Engineer: The surface our binder covers on this MobA/MobL family protein from Pseudomonadota takes in a helix, several strands and the loops around them.

The target sequence is MAIYHLTAKTGSRNGGQSAKAKADYIQREGRYSRDRDEVLHTQSGHLPKWAERPADYWDVADLYERANGRLFKEVEFALPVELTLDQQRELVDEFARHLTEGERLPYTLAIHAGDGENPHCHLMISERKNDGIERPADQWFKRYNAKQPERGGAQKSESLKPKA

The starting minibinder, 65 residues long, is DMQDIVDRYKRLITKAIKDGDSVKAFDLLIELVRSALRLPSMGGEITPEQGSAFNNMLTDYVRSQ

Computed backbone of the complex, before any changes:
């Protein structure tokens, strides 16, 4: 019997989260790389050029986002075991595309095997839009400058802004 | 409020699944996720019957693409 779950969360420094730690966890890297590989697939998109690896983006987010700022959005959802891995990859790509393409939000996702019985996807989404303006890593998370966008940080997502 | 919106999407998804419209159900699921991402957190497990319905809907969606 398939087990379905869906969660949506905001990671914040005030909540004791680390974007680096979450990215390491979902990709099974760092302290999570230990005794077996349960990661079947990883994928990222809309990353700025300075983020040569997905982990670089999330490391920099931890360094430079404001202390009371949100660090990432996370979605976790179950995948049908009846699908092949290729089909599961197609499904998670559809999820990521629908959620991130409109604002070109940097993201990282992974498919976990779930002990072979509960495959699921972890998807991390940045709230900083990649508008195509090249900004160095130490500028990306600064305040957006509407008058001179090239001098400020990447603009925050409007579609993912918390509802009051 | 936002929880009422989430609950409405859950009902609409259930209806689309009953109608056999996996594309509509998937599109509604995306809208549910977008709404949920504006909340501090949202989630939970569902009944085995609901889980089977969502699983079949997602399978049908992928295979129809």
């Amino acid at each position: 019997m398939a087990i379905y779950h869906l969660t949506a969360k905001t990671g914040s420094r005030n909540g004791g989260q680390s974007a680096k730690a979450k990215a390491d966890y979902i990709q099974r890297e760092g302290r999570y790389s230990r005794d077996r590989d349960e990661v079947l697939h990883t994928q990222s998109g809309h990353l700025p050029k300075w983020a040569e690896r997905p982990a670089d983006y999330w490391d920099v987010a931890d360094l430079y986002e404001r202390a009371n700022g949100r660090l990432f959005k996370e979605v976790e959802f179950a995948l049908p075991v009846e699908l092949t891995l290729d089909q599961q990859r197609e499904l998670v790509d559809e999820f990521a595309r629908h959620l991130t393409e409109g604002e070109r939000l940097p993201y990282t996702l992974a498919i976990h095997a779930g002990d072979g019985e509960n495959p699921h996807c972890h998807l991390m989404i940045s709230e900083r839009k990649n508008d195509g303006i090249e900004r160095p890593a130490d500028q990306w998370f600064k305040r957006y400058n509407a008058k001179q966008p090239e001098r400020g940080g990447a603009q925050k997502s409007e579609s993912l802004k918390p509802k009051a | 409020d936002m929880q009422d919106i989430v609950d409405r999407y859950k009902r609409l998804i259930t209806k689309a699944i009953k109608d056999g419209d996996s594309v509509k159900a998937f599109d509604l699921l995306i809208e549910l996720v977008r709404s949920a991402l504006r909340l501090p957190s949202m989630g939970g497990e569902i009944t085995p019957e609901q889980g089977s319905a969502f699983n079949n809907m997602l399978t049908d969606y992928v295979r129809s693409q």

Analyst: It meets that surface mainly through its second and third helices. Every structure and outcome here is a computed view of the interface rather than a laboratory measurement.

Engineer: With the start as the running best, what is the expected outcome of I to Y at position 30?

Analyst: Probably much weaker binding. In the binder's second helix, I30 rests against the target's F95, H98 and L99. Tyrosine loses L99, and binder F26 loses target F95, suggesting that the bulky ring fits poorly and disturbs its neighbour.

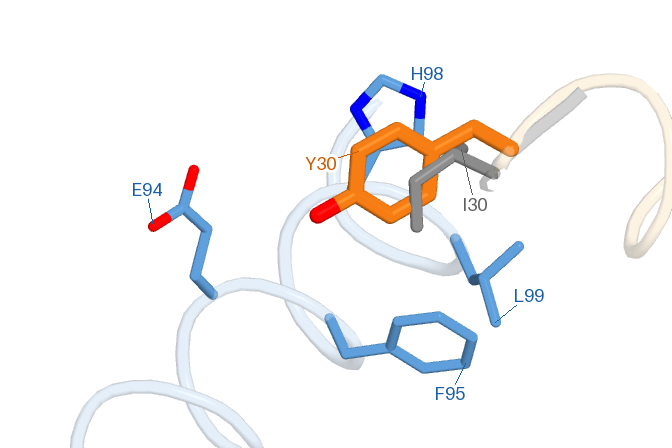
I to Y at position 30, with the old side chain gray, the new one orange, and target E94, F95, H98 and L99 blue. The close-ups each come from a single predicted structure, whose polar contacts are dashed; some don't hold up in repeat predictions, and the text doesn't count them.

Engineer: Could L to F at position 58 cost the binder some grip?

Analyst: No, the predicted grip stays about as before. This third-helix residue keeps target P80 and L91 and adds F77, while binder L29 loses target F95. The gain and loss may offset each other, and leucine stays.

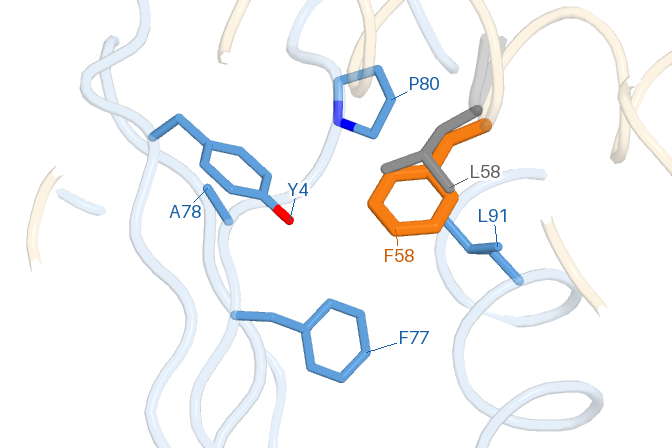
L to F at position 58, beside target F77, P80 and L91.

Engineer: What's the binding outcome of G to V at position 43?

Analyst: No meaningful shift is predicted. This loop glycine only grazes target L6 and T7, and valine merely brushes A8. Elsewhere, binder R38 gains target S159 and binder M2 loses target K163. The mutation is not kept.

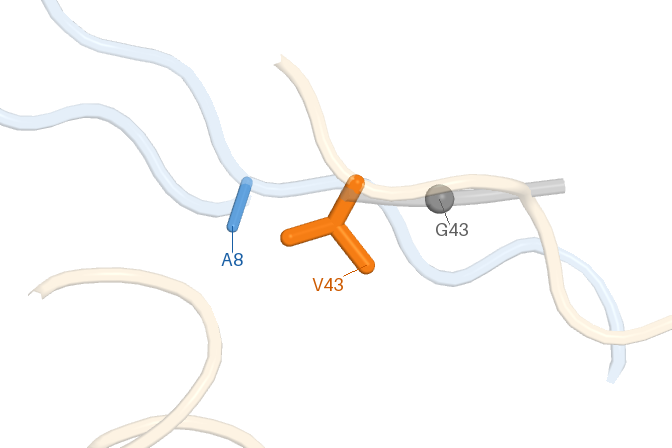
G to V at position 43 near target A8, with the old binder overlaid on the new pose.

Engineer: True or false: L to R at position 29 makes a weaker binder.

Analyst: True, it is predicted to be far weaker. L29, in the second helix, lies against target F95. The arginine variant cannot be placed reliably, so its contacts are unknown, but burying a charge beside that aromatic ring is plausibly costly.

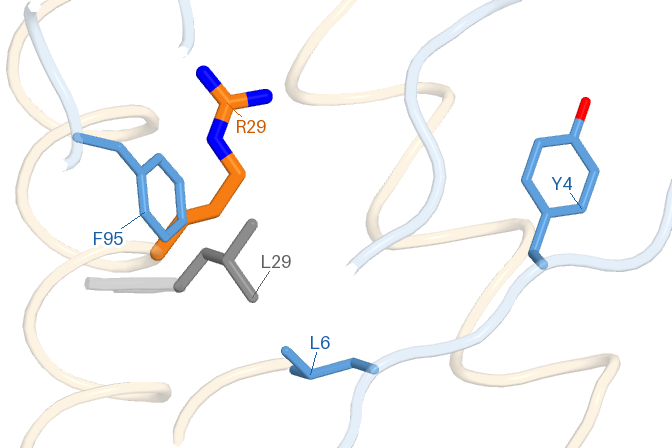
L to R at position 29, with target Y4, L6 and F95.

Engineer: Would Y to N at position 61 be a step backward?

Analyst: Yes, modelled binding worsens sharply. Y61, in the third helix, both lies against target E94 and hydrogen bonds to it. Asparagine keeps only the bond, and binder V62 loses target L83. The ring's packing seems to supply something the bond alone cannot.

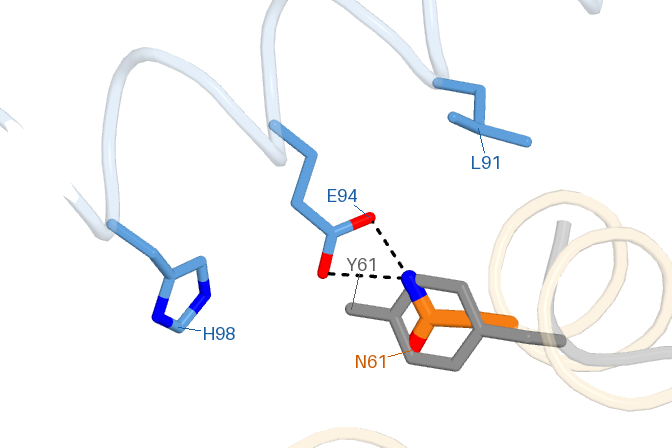
Y to N at position 61, beside target L91, E94 and H98.

Engineer: Would you expect Y to G at position 61 to destabilise the complex?

Analyst: Yes, it is likely to be greatly destabilised. No dependable pose emerges, but glycine has no side chain to offer target E94, which fits the packing explanation. It may also loosen the helix.

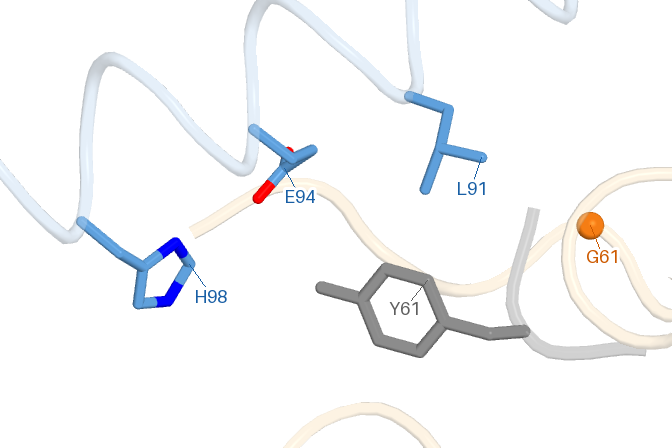
Y to G at position 61, overlaid on the earlier pose, with target L91, E94 and H98.

Engineer: What outcome is expected from G to M at position 43?

Analyst: Probably unchanged binding. Methionine settles against target T7, which glycine hardly reaches. Together with the valine round, this suggests a tolerant loop position that contributes little. The start remains the running best.

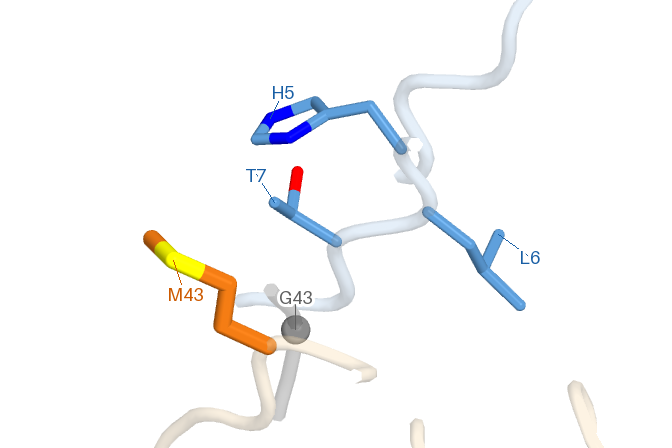
G to M at position 43, beside target H5, L6 and T7.

Engineer: Could I to L at position 46 loosen the binder's grip?

Analyst: No, the predicted grip tightens, and this becomes the running best. The loop residue trades target Y4 for L6 as the pose shifts. Binder F54 also reaches L6, binder G51 forms a backbone hydrogen bond with it, and binder R34 gains target L99. In exchange, binder M2, L29 and P40 lose links to target K163, F95 and T10, respectively. Moving the side chain's branch point may let the binder close around L6.

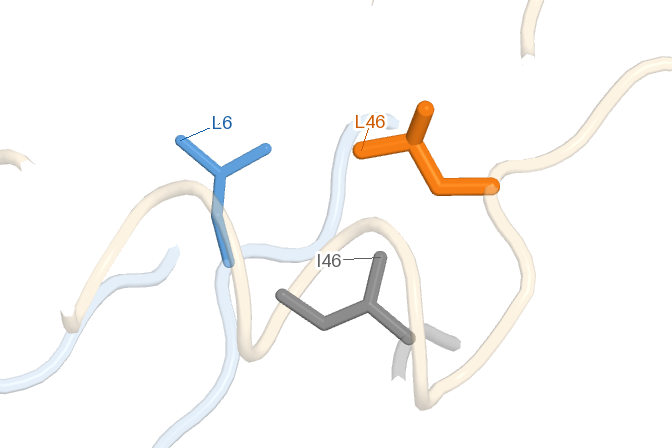
I to L at position 46 beside target L6, with the old binder overlaid on the new pose.

Engineer: With L46 in place, what's the outcome of R to K at position 34?

Analyst: A reduction in predicted binding. R34, in the second helix, touches target L99 and hydrogen bonds to the backbone of H98. Lysine keeps L99 but loses the bond. The pose shifts, giving the binder backbone bonds to target T10 but parting L46 from target L6. Either loss could contribute in this setting.

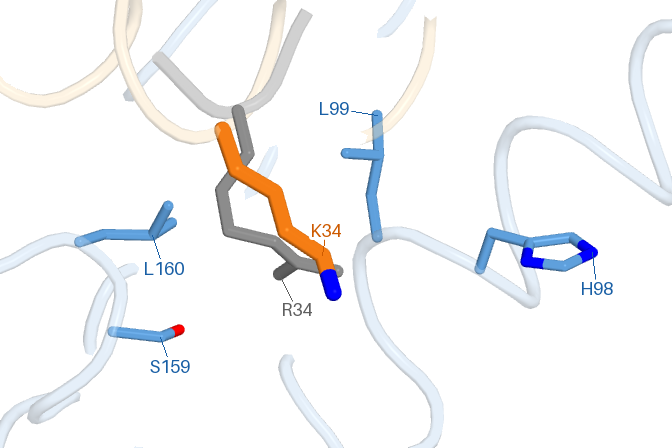
R to K at position 34, with target H98, L99, S159 and L160.

Engineer: True or false: L to V at position 58 weakens binding.

Analyst: True, the prediction is weaker binding. In the running best, L58 touches target F77, P80, L91 and F95. Valine keeps only P80 and L91, and in the shifted pose binder I30 and R34 leave target L99. Since phenylalanine is tolerated in the starting design, valine is probably too short.

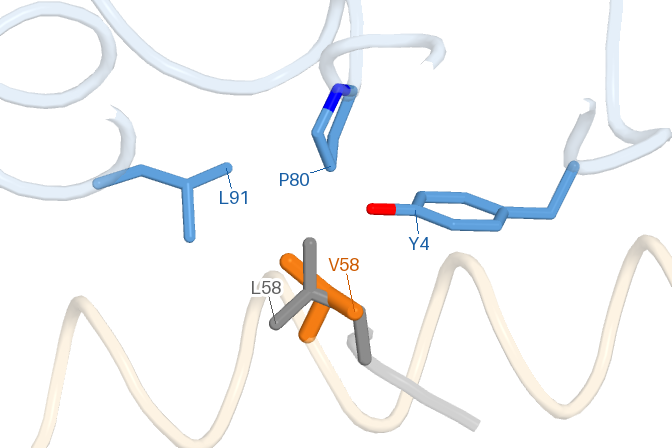
L to V at position 58 near target Y4, P80 and L91, with the old binder overlaid on the new pose.

Engineer: Would R to P at position 34 set the binder back?

Analyst: Yes, computed binding worsens greatly. Proline still touches target L99 but loses the bond to H98, while target F95 swaps binder L58 for V33. Lysine loses that bond at less cost, so proline's tendency to break helices probably adds to the damage.

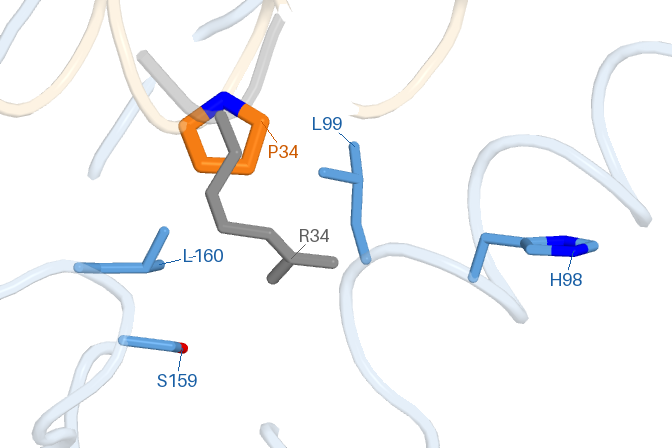
R to P at position 34, with target H98, L99, S159 and L160.

Engineer: Would you expect F to H at position 26 to make the complex less stable?

Analyst: Yes, it is predicted to be far less stable. From the second helix, F26 covers target L91, E94, F95 and H98. Histidine adds a hydrogen bond to E94 but loses L91. The pose shifts too, breaking the bond between binder G51 and target L6. This patch appears to prefer a nonpolar ring.

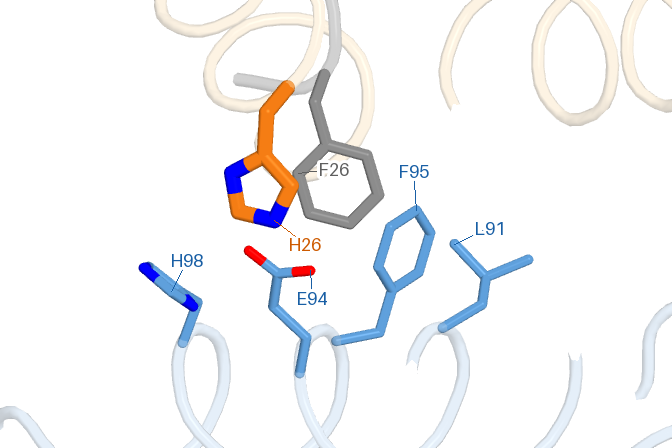
F to H at position 26, beside target L91, E94, F95 and H98.

Engineer: What is the expected outcome of F to I at position 54?

Analyst: Probably improved binding, and the mutation joins L46 in the running best. This third-helix residue keeps target L6 and gives up F95. Binder V33 now reaches F95, while binder N55 and T59 gain target L6 and P80, respectively, although binder F26 and L58 lose some packing. A smaller hydrophobic side chain may let its neighbours seat better.

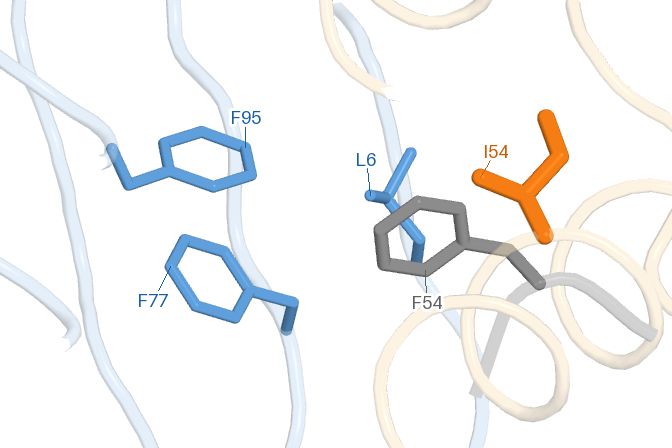
F to I at position 54, beside target L6, F77 and F95.

Engineer: Could N to Q at position 55 cost some grip?

Analyst: No, the modelled grip holds about steady. N55, in the third helix, hydrogen bonds to the backbones of target L6 and A78. The longer glutamine loses L6 but keeps the A78 bond and packing against H5 and A78, which apparently suffices. Asparagine stays.

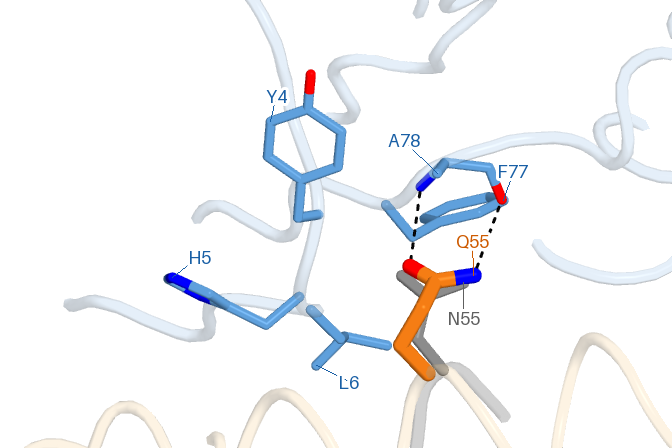
N to Q at position 55, beside target H5, L6 and A78.

Engineer: What's the binding outcome of V to I at position 6?

Analyst: No meaningful shift in the prediction. This position is in the binder's first helix, and neither side chain makes lasting contact with the target, which probably explains the indifference, even though binder L46 loses target L6. Valine stays.

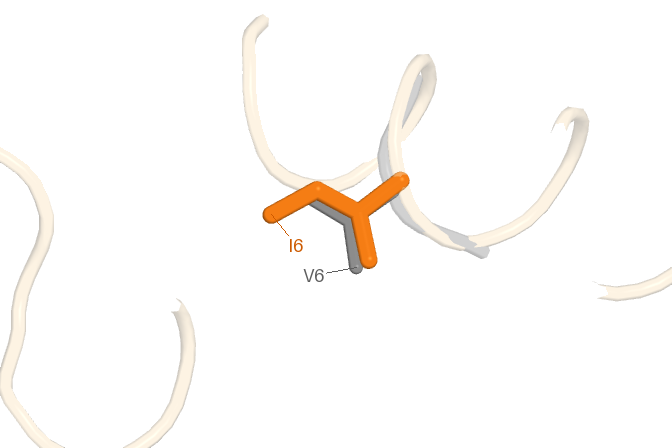
V to I at position 6, with no target residue near enough to show.

Engineer: True or false: R to D at position 34 makes a weaker binder.

Analyst: True, it is predicted to be weaker. R34 now lies against target L160 as well as bonding to the H98 backbone. Aspartate loses both and only skims L99, while binder L46 loses target L6. A short, acidic side chain probably lacks the reach, and it cannot donate a hydrogen bond to a backbone carbonyl.

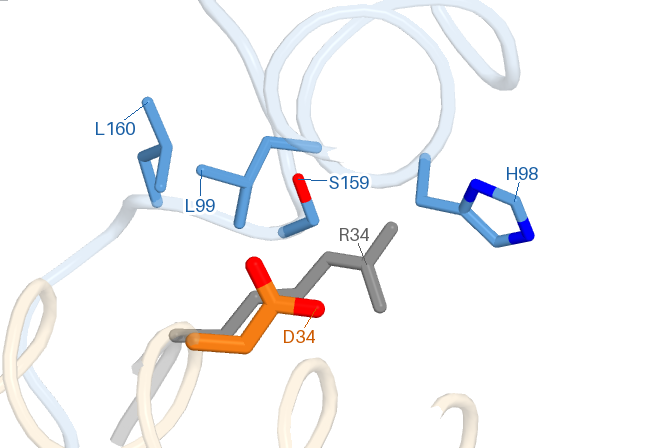
R to D at position 34, with target H98, L99, S159 and L160.

Engineer: Would R to K at position 34 be a step backward now that I54 is present?

Analyst: No, the prediction is more like standing still. Lysine again lacks the bond to target H98, but it keeps L160 and adds L99. Binder L37 loses packing against target K73, as L46 does against target L6. Lysine's wider packing may compensate here, so the bond's value seems to depend on the surrounding design. Arginine stays.

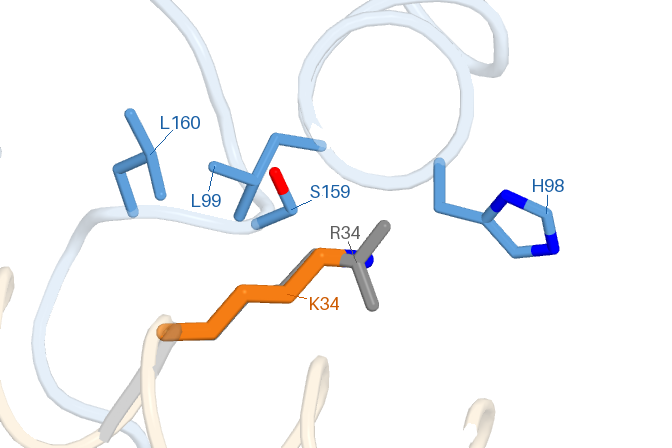
R to K at position 34, beside target H98, L99, S159 and L160.

Engineer: Would you expect R to Y at position 63 to destabilise the complex?

Analyst: No, its stability is expected to stay about the same. Near the end of the third helix, R63 forms a salt bridge with target E82. Tyrosine hydrogen bonds to E82 instead and leans on P80, apparently an even trade. The running best is unchanged.

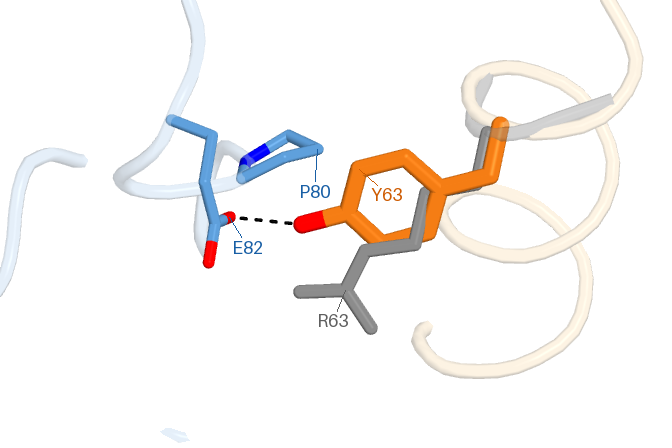
R to Y at position 63, beside target P80 and E82.

Engineer: Which design comes out best overall?

Analyst: The one combining I to L at position 46 with F to I at position 54. It is predicted to bind far better than the start, with a confidently modelled interface.

Its sequence is DMQDIVDRYKRLITKAIKDGDSVKAFDLLIELVRSALRLPSMGGELTPEQGSAINNMLTDYVRSQ

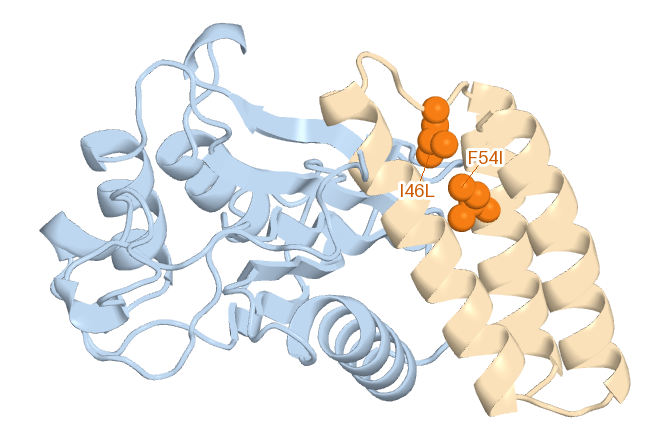
The whole final complex, with the target pale blue, the binder pale orange, and the changed side chains L46 and I54 as orange spheres.

Engineer: So what does this target want from a binder?

Analyst: The predictions favor nonpolar side chains of the right shape on two patches. Binder F26, I30 and V33 cover the target helix around F95, H98 and L99, with binder L37 extending onto the strands. Binder L46 and I54 gather around target L6, supported by hydrogen bonds from binder G51 and N55 to the target backbone. Nearby, position 58 favors a hydrophobic residue at least as large as leucine. Position 34 favors a long, positive side chain, with arginine more dependable than lysine. The mutations tried at binder positions 6, 43, 55 and 63 matter little.

The predictions argue against histidine at 26, arginine at 29, tyrosine at 30, proline or aspartate at 34, and valine at 58. They also favor keeping binder Y61, though that evidence comes from the starting design, and it is not among the final contacts.